The target is an HTH cro/C1-type domain-containing protein from Bacillaceae.

Target sequence: MKSRLKEILDNRGMKYSFVAKKANIASSTMSALVKGGLPTLPVAYRIARVLDMRLEDIWIEDDYEDKSSRGRIK

Starting binder sequence: SPARERRFRELWYRAFYVVVRLRDRLERARRAGGGSPEELAEIDELLERLRRLIEEMRAVAADPDDRENVESYEDDYRRLVRARAA

This is the structural model for those sequences.
Amino acid sequence: MKSRLKEILDNRGMKYSFVAKKANIASSTMSALVKGGLPTLPVAYRIARVLDMRLEDIWIEDDYEDKSSRGRIK
Amino acid sequence: SPARERRFRELWYRAFYVVVRLRDRLERARRAGGGSPEELAEIDELLERLRRLIEEMRAVAADPDDRENVESYEDDYRRLVRARAA
């Protein structure tokens, strides 16, 4: 249960302001999301589209937070 | 409170995955010209689970940002219910 947004953007070398502009979200909103804030659903959908990623690859359901290996959804 | 905030985040992620699954199942059914009885039953079960999760999120929402987030789930729930009925 965590956001991988910061990790993904840093690994791709993407500027946060660029993504915010492409997703049509405020800079302050983008900053909060990078710090682990929760998006509204429309914002989540727009970010996933900009990154060309599935929603579940960005906001990871890790219903077993105390265990480090692999969260698999069945 | 920190405990309430943690609970809201837990519920948010549970509800988020239910939404992802609903979107996938509904799109699948649409492409196939309709869902099988098993697929429709799963969609109906997921819709009920989402409804309950949204109620729990609303109960623990502490600040305006959390309430706005709940509203986005309520809007999406209504959209998904309409898509199921179509």

All structures and changes in binding described here are computed predictions, not measurements.

## Candidate 1: Arg9 and Glu68

Q: The binder's Arg9, in helix 1, hydrogen-bonds to the backbone of target Gly36 and rests on target Leu38. Its Glu68, in helix 3, touches target Thr40. What do Arg9→Leu and Glu68→Met do?

A: They give a much poorer predicted binder than the starting design, which remains the reference for comparison. No reliable bound structure emerges. Leucine cannot make arginine's hydrogen bond, but either edit could be responsible.

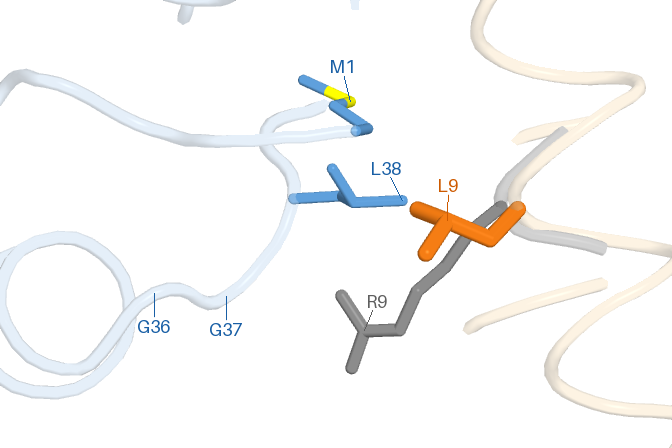
Arg9→Leu near target Gly36 and Leu38, with the old side chain in gray, the new one in orange and target residues in blue. These views use one predicted model apiece and draw its polar contacts as dashes; the text goes by what most predictions agree on, which may be fewer bonds.

## Candidate 2: Arg9 and Glu10

Q: Binder Arg9 reaches target Gly36 and Leu38, while its neighbour Glu10 only grazes target Met1. How does Arg9→Ala fare with Glu10→Ile?

A: This is a far poorer predicted binder. Ala9 hardly reaches target Leu38 and Ile10 finds no stable partner, although binder Tyr17 picks up target Met1. Losing arginine's hold on the loop is a plausible cause, but the edits are not separated.

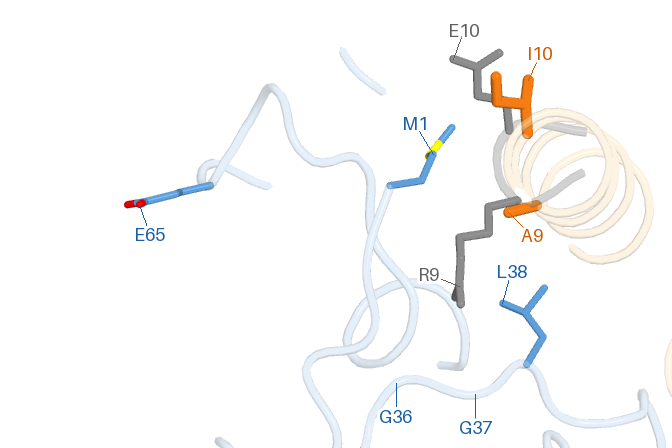
Arg9→Ala and Glu10→Ile, with target Met1, Gly36 and Leu38.

## Candidate 3: Tyr13

Q: In helix 1, binder Tyr13 lies against target Met1, Lys2, Leu38 and Trp59, and hydrogen-bonds to the target backbone at Lys2 and Ser3. What happens when Tyr13→Phe removes its hydroxyl?

A: The result is a better predicted binder and becomes the reference. Phe13 gives up the hydrogen bonds and sits among target Met1, Leu38, Trp59, Ile60 and Glu61, while binder Tyr17 leaves target Ile60. This largely hydrophobic patch may prefer a plain ring, since a buried hydroxyl does not always repay the cost of leaving water.

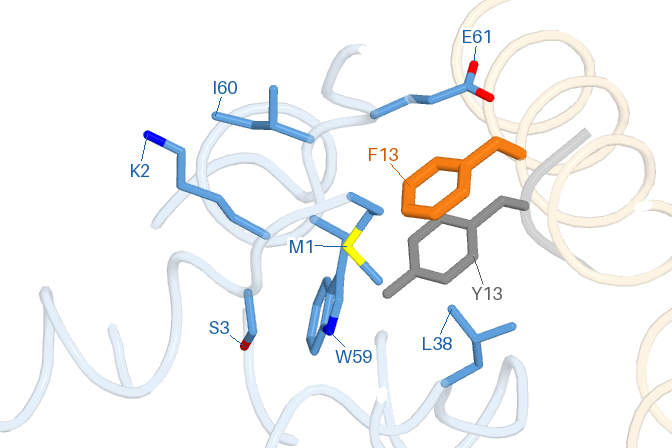
Tyr13→Phe among target Met1, Lys2, Ser3, Leu38, Trp59, Ile60 and Glu61.

## Candidate 4: Arg23

Q: Farther along helix 1, binder Arg23 leans on target Tyr45 and Leu55. What does reversing its charge with Arg23→Glu do?

A: It makes a much poorer predicted binder, which cannot be placed on the target with confidence. Glutamate may lack the reach or the positive charge that suits the tyrosine ring, but there are no dependable contacts to check this against.

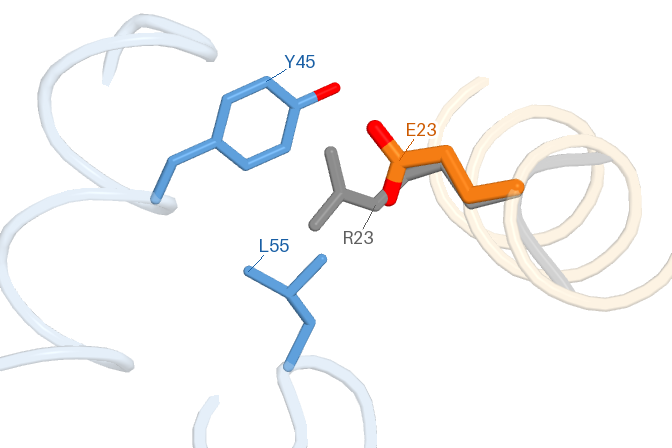
Arg23→Glu, overlaid on the reference's pose, with target Tyr45 and Leu55.

## Candidate 5: Glu10

Q: In the current reference, binder Glu10 touches target Tyr64. Does Glu10→Met make a difference?

A: The candidate is a comparable predicted binder, and the reference keeps Glu10. Met10 only brushes target Glu61. Trading a charged side chain for a hydrophobic one with so little effect suggests a peripheral position.

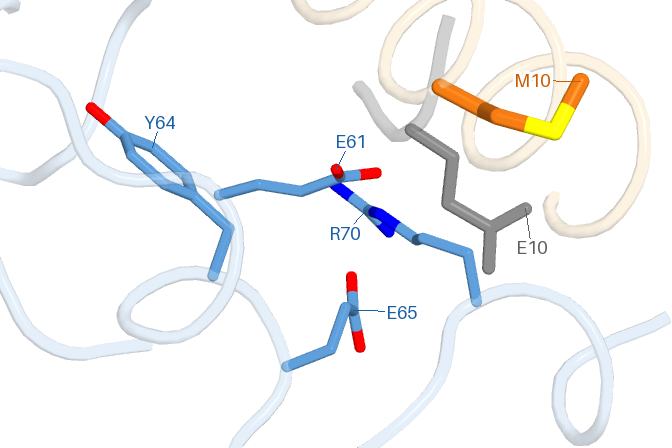
Glu10→Met near target Glu61 and Tyr64.

## Candidate 6: Phe16

Q: Binder Phe16, midway along helix 1, meets target Leu41, Leu55 and Trp59. How does Phe16→Val compare?

A: It is a poorer predicted binder. Val16 retains only target Leu55, and the binder's Arg23 and Asp76 lose target Leu55 and Tyr45, respectively. New contacts, including a salt bridge from binder Asp24 to target Arg54, do not compensate. Valine is probably too small to span this hydrophobic surface.

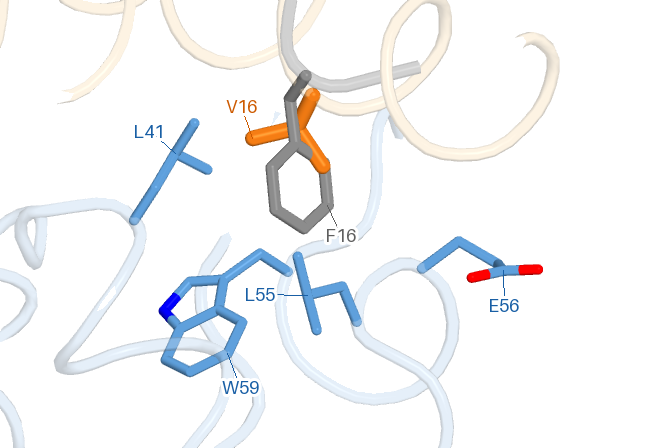
Phe16→Val with target Leu41, Leu55 and Trp59.

## Candidate 7: Phe13 and Arg23

Q: Binder Phe13 contacts target Met1, Leu38, Trp59, Ile60 and Glu61, and binder Arg23 contacts target Tyr45 and Leu55. What comes of Phe13→Val with Arg23→Gln?

A: A far poorer predicted binder results, with no trustworthy bound arrangement. Both edits shorten side chains that lie against the target, so lost packing is a reasonable guess, though neither can be singled out.

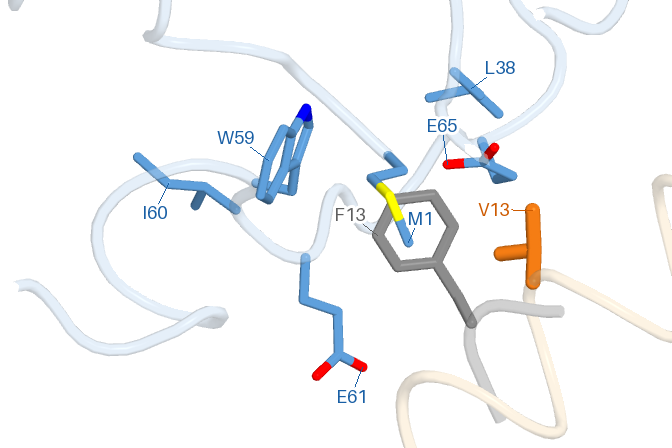
Phe13→Val with target Met1, Leu38, Trp59, Ile60 and Glu61.

## Candidate 8: Tyr17 and Asp76

Q: Binder Tyr17, in helix 1, touches target Glu61 and hydrogen-bonds to its backbone. Binder Asp76, in helix 3, sits against target Leu41 and Tyr45, hydrogen-bonding to the latter. What about Tyr17→His with Asp76→Glu?

A: Together they make a better predicted binder, and both join Phe13 in the reference. His17 hydrogen-bonds to the backbone of target Trp59 and touches target Glu56, Ile60 and Glu61. Glu76 keeps aspartate's contacts. Binder Val20 gains target Glu56, while binder Arg23 loses target Leu55.

The smaller ring may fit the loop more closely, and the longer acid may reach Tyr45 more comfortably, but their separate contributions are unknown.

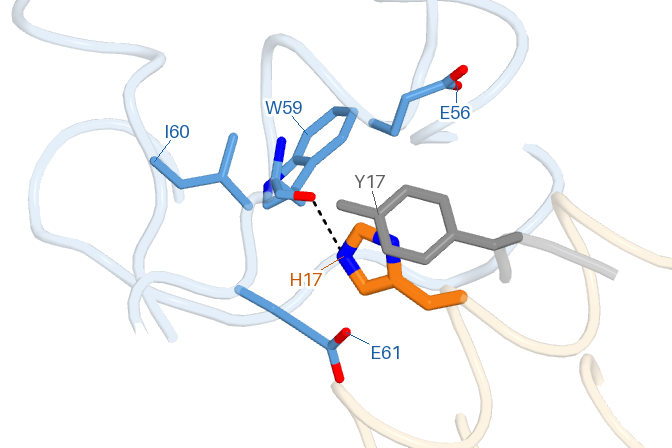
Tyr17→His with target Glu56, Trp59, Ile60 and Glu61.

## Candidate 9: Phe13

Q: Binder Phe13 now nestles among target Met1, Lys2, Leu38, Trp59 and Ile60. What does Phe13→Arg do?

A: Arginine yields a much poorer predicted binder. It just skims target Leu38, and the binder shifts: its Phe8 and Arg9 leave that leucine, and the hydrogen bond to target Gly36 disappears. A charge is probably costly to bury in this patch.

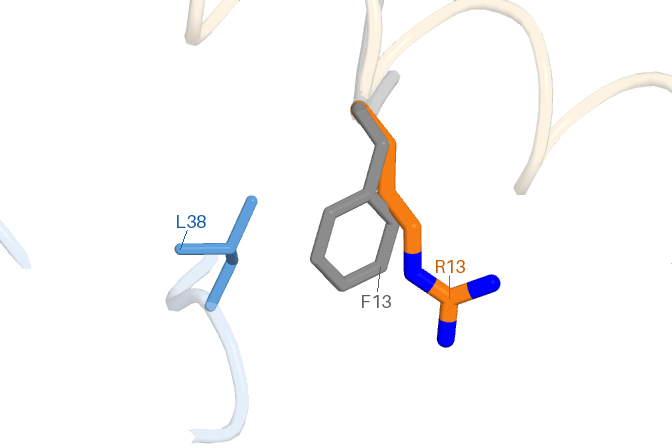
Phe13→Arg near target Leu38, with the old binder overlaid on the new pose.

## Candidate 10: Tyr73

Q: In helix 3, binder Tyr73 rests on target Leu41. How does Tyr73→Ile fare?

A: The candidate is a far poorer predicted binder. Ile73 still touches Leu41, and a backbone hydrogen bond from binder Asn69 moves from target Pro39 to Thr40. These small changes do not explain so large a loss, though isoleucine's branching near the backbone may fit awkwardly.

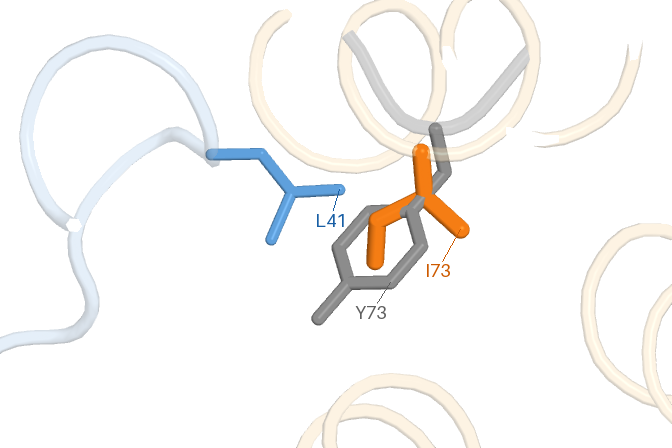
Tyr73→Ile beside target Leu41.

## Candidate 11: Phe16 and Asp24

Q: Binder Phe16 covers target Leu41, Leu55 and Trp59, whereas Asp24, on the same helix, has no lasting target contact. What follows from Phe16→Tyr and Asp24→Glu?

A: The pair gives a much poorer predicted binder. Tyr16 keeps target Leu55 and hydrogen-bonds to target Glu56, but leaves Leu41 and Trp59. Binder Trp12 also loses target Trp59, and binder Phe13 loses target Lys2 and Leu38. Glu24 still has no steady partner, so the hydroxyl is the likelier, though unproven, cause: it may draw the ring out of its hydrophobic seat.

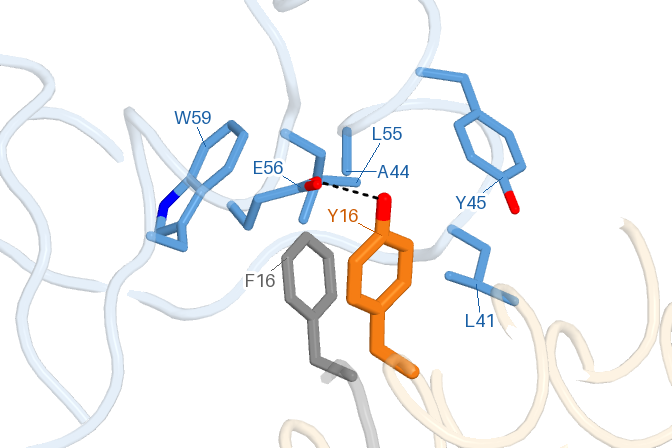
Phe16→Tyr with target Leu41, Leu55, Glu56 and Trp59.

## Candidate 12: Arg9

Q: Binder Arg9 still bonds to the backbone of target Gly36 and lies along target Leu38. What does Arg9→Leu do alone?

A: It produces a far poorer predicted binder. Leu9 touches Leu38 but makes no hydrogen bond. Binder Trp12 also loses its bond to target Pro39, and binder Phe13 loses target Ile60. Arginine's polar tip seems to anchor the helix, which could also account for candidates 1 and 2.

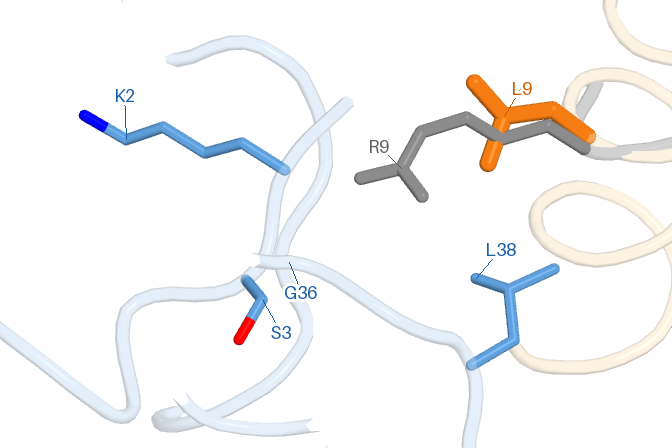
Arg9→Leu with target Lys2, Ser3, Gly36 and Leu38.

## Candidate 13: Tyr73 and Glu76

Q: The binder's Tyr73 and Glu76 both touch target Leu41, and Glu76 also rests against and hydrogen-bonds to target Tyr45. How do Tyr73→Met and Glu76→His perform together?

A: This combination is a much poorer predicted binder. Met73 and His76 keep the same partners, including the hydrogen bond, so the contacts leave the result unexplained.

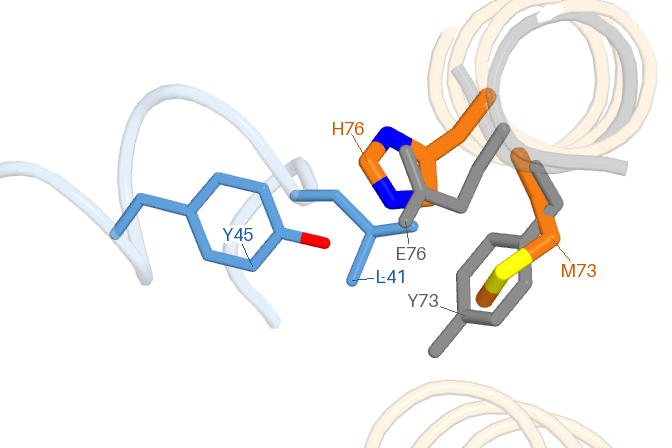
Tyr73→Met and Glu76→His with target Leu41 and Tyr45.

## Candidate 14: Phe13

Q: Binder Phe13 is surrounded by target Met1, Lys2, Leu38, Trp59 and Ile60. What happens with the larger ring of Phe13→Trp?

A: Tryptophan makes for a far poorer predicted binder. It keeps those partners except Leu38, but binder Trp12 loses target Trp59, and binder His17 loses both target Glu56 and its bond to Trp59. The extra bulk probably pushes its neighbours out of place.

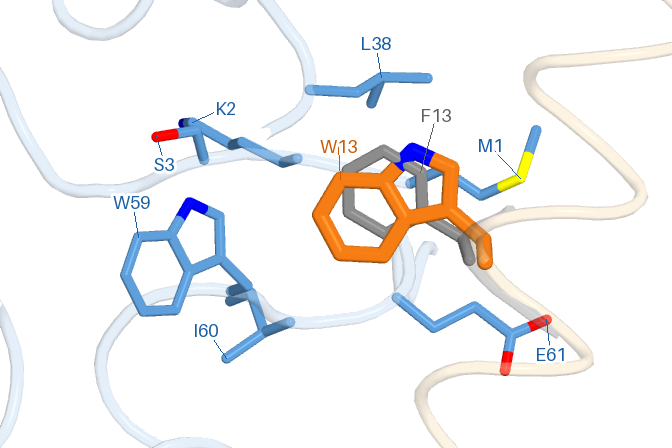
Phe13→Trp among target Met1, Lys2, Leu38, Trp59 and Ile60.

## Candidate 15: Tyr73

Q: Binder Tyr73 lies against target Leu41. What does Tyr73→Met do by itself?

A: It gives about as good a predicted binder as the reference, which retains Tyr73. Met73 holds on to Leu41, although binder Asn69 loses its bond to target Pro39. Flexible methionine may adapt where isoleucine cannot. The result also points to Glu76→His, alone or in combination with Met73, as the problem in candidate 13.

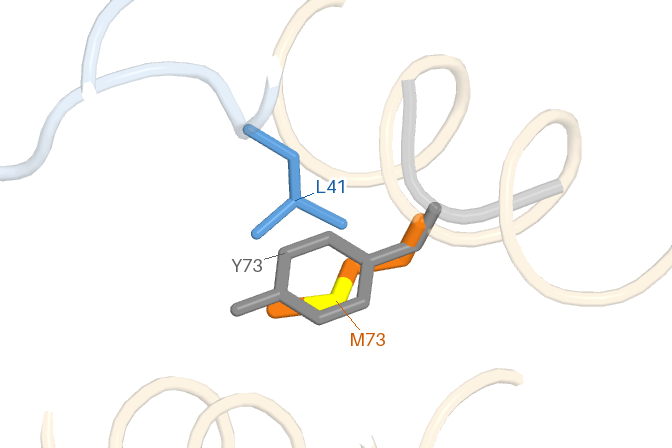
Tyr73→Met beside target Leu41.

## Candidate 16: Phe16 and Val19

Q: In helix 1, binder Phe16 sits on target Leu41, Leu55 and Trp59, and binder Val19 lightly touches target Leu41 and Tyr45. What do Phe16→Pro and Val19→Pro bring?

A: The outcome is a much poorer predicted binder. Pro19 meets target Leu41, but Pro16 scarcely reaches target Leu55, and binder His17 trades its bond to target Trp59 for one to Glu61. Proline lacks the backbone NH that stabilizes a helix, so distortion probably compounds the loss of the ring.

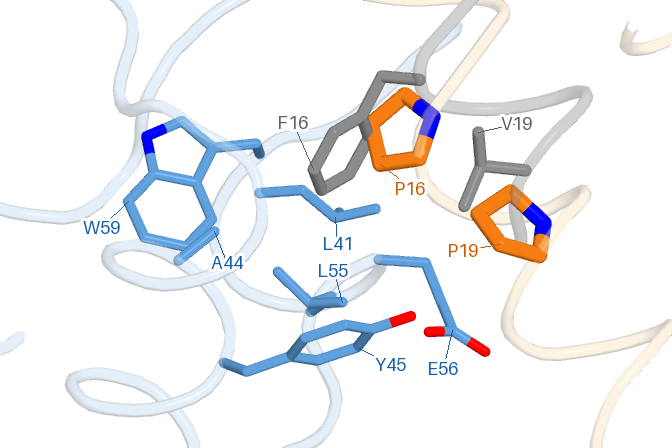
Phe16→Pro and Val19→Pro with target Leu41, Tyr45, Leu55 and Trp59.

## Candidate 17: Tyr73

Q: Target Leu41 is the partner of binder Tyr73. How does Tyr73→Trp compare?

A: It is a far poorer predicted binder. Trp73 still meets Leu41, but over in helix 1, Phe13 exchanges target Lys2 for Glu61, and His17 loses target Glu56 and its bond to target Trp59. The wider ring may alter how both helices sit.

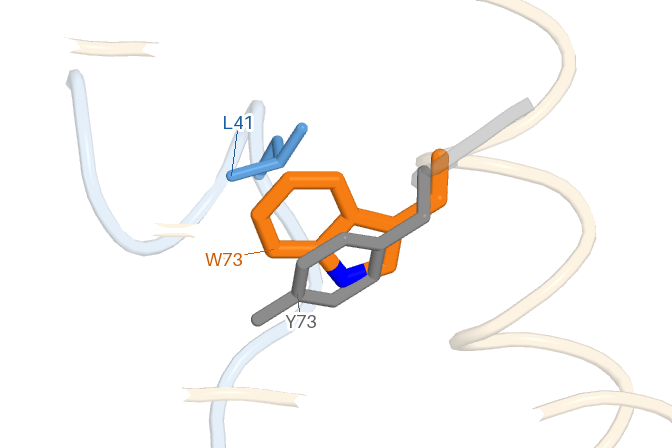
Tyr73→Trp beside target Leu41.

## Candidate 18: Phe13

Q: Binder Phe13 spans target Met1, Lys2, Leu38, Trp59 and Ile60. What is the effect of Phe13→Leu, which keeps the position hydrophobic?

A: Leucine gives a much poorer predicted binder. It touches target Lys2, Ile60 and Glu61 but misses Met1, Leu38 and Trp59. The patch seems to need phenylalanine's size and flat shape as well as its hydrophobicity.

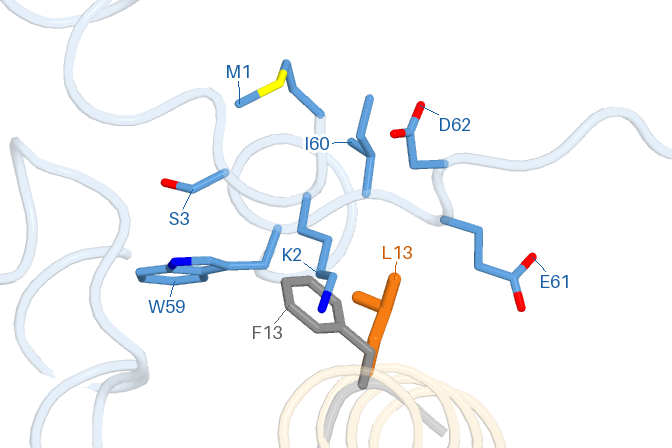
Phe13→Leu with target Met1, Lys2, Trp59, Ile60 and Glu61.

## The final design

Candidate 8 is the best design overall. It carries Tyr13→Phe, Tyr17→His and Asp76→Glu, and is a better predicted binder than the start, with a confidently modelled interface.

Final binder sequence: SPARERRFRELWFRAFHVVVRLRDRLERARRAGGGSPEELAEIDELLERLRRLIEEMRAVAADPDDRENVESYEDEYRRLVRARAA

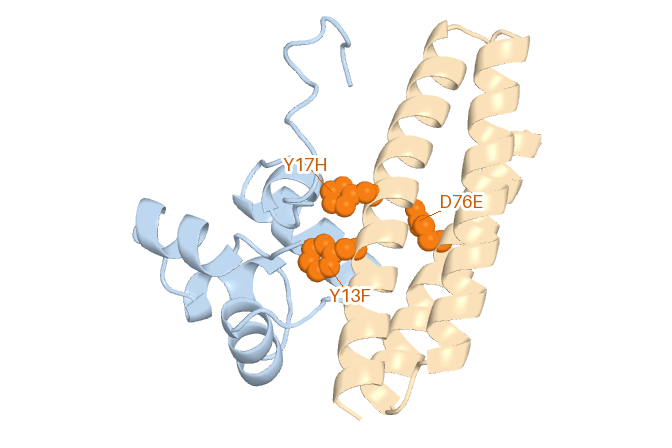
The final complex, with the target in pale blue, the binder in pale orange and side chains that differ from the start as orange spheres.

## What this target wants

The predictions favor an aromatic core on binder helix 1, where Trp12, Phe13 and Phe16 cover target Leu38, Leu41, Leu55 and Trp59. Phenylalanine is the best residue tried at both 13 and 16. Around this core, the binder's Arg9, Trp12, His17, Asn69 and Ser72 hydrogen-bond to the target backbone, though positions 12, 69 and 72 are untested.

Near target Tyr45, the predictions favor the binder's Arg23 and an acid at 76, with Glu76 supported only as a pair with His17. Binder position 73 accepts tyrosine or methionine against target Leu41, and position 10 accepts glutamate or methionine.

On the binder, the predictions argue against replacing Arg9, putting a smaller, larger or charged residue at 13, shrinking Phe16, reversing the charge at 23, or using isoleucine or tryptophan at 73. Tyr16, His76 and prolines in helix 1 also look unfavorable, although each appears only alongside another edit.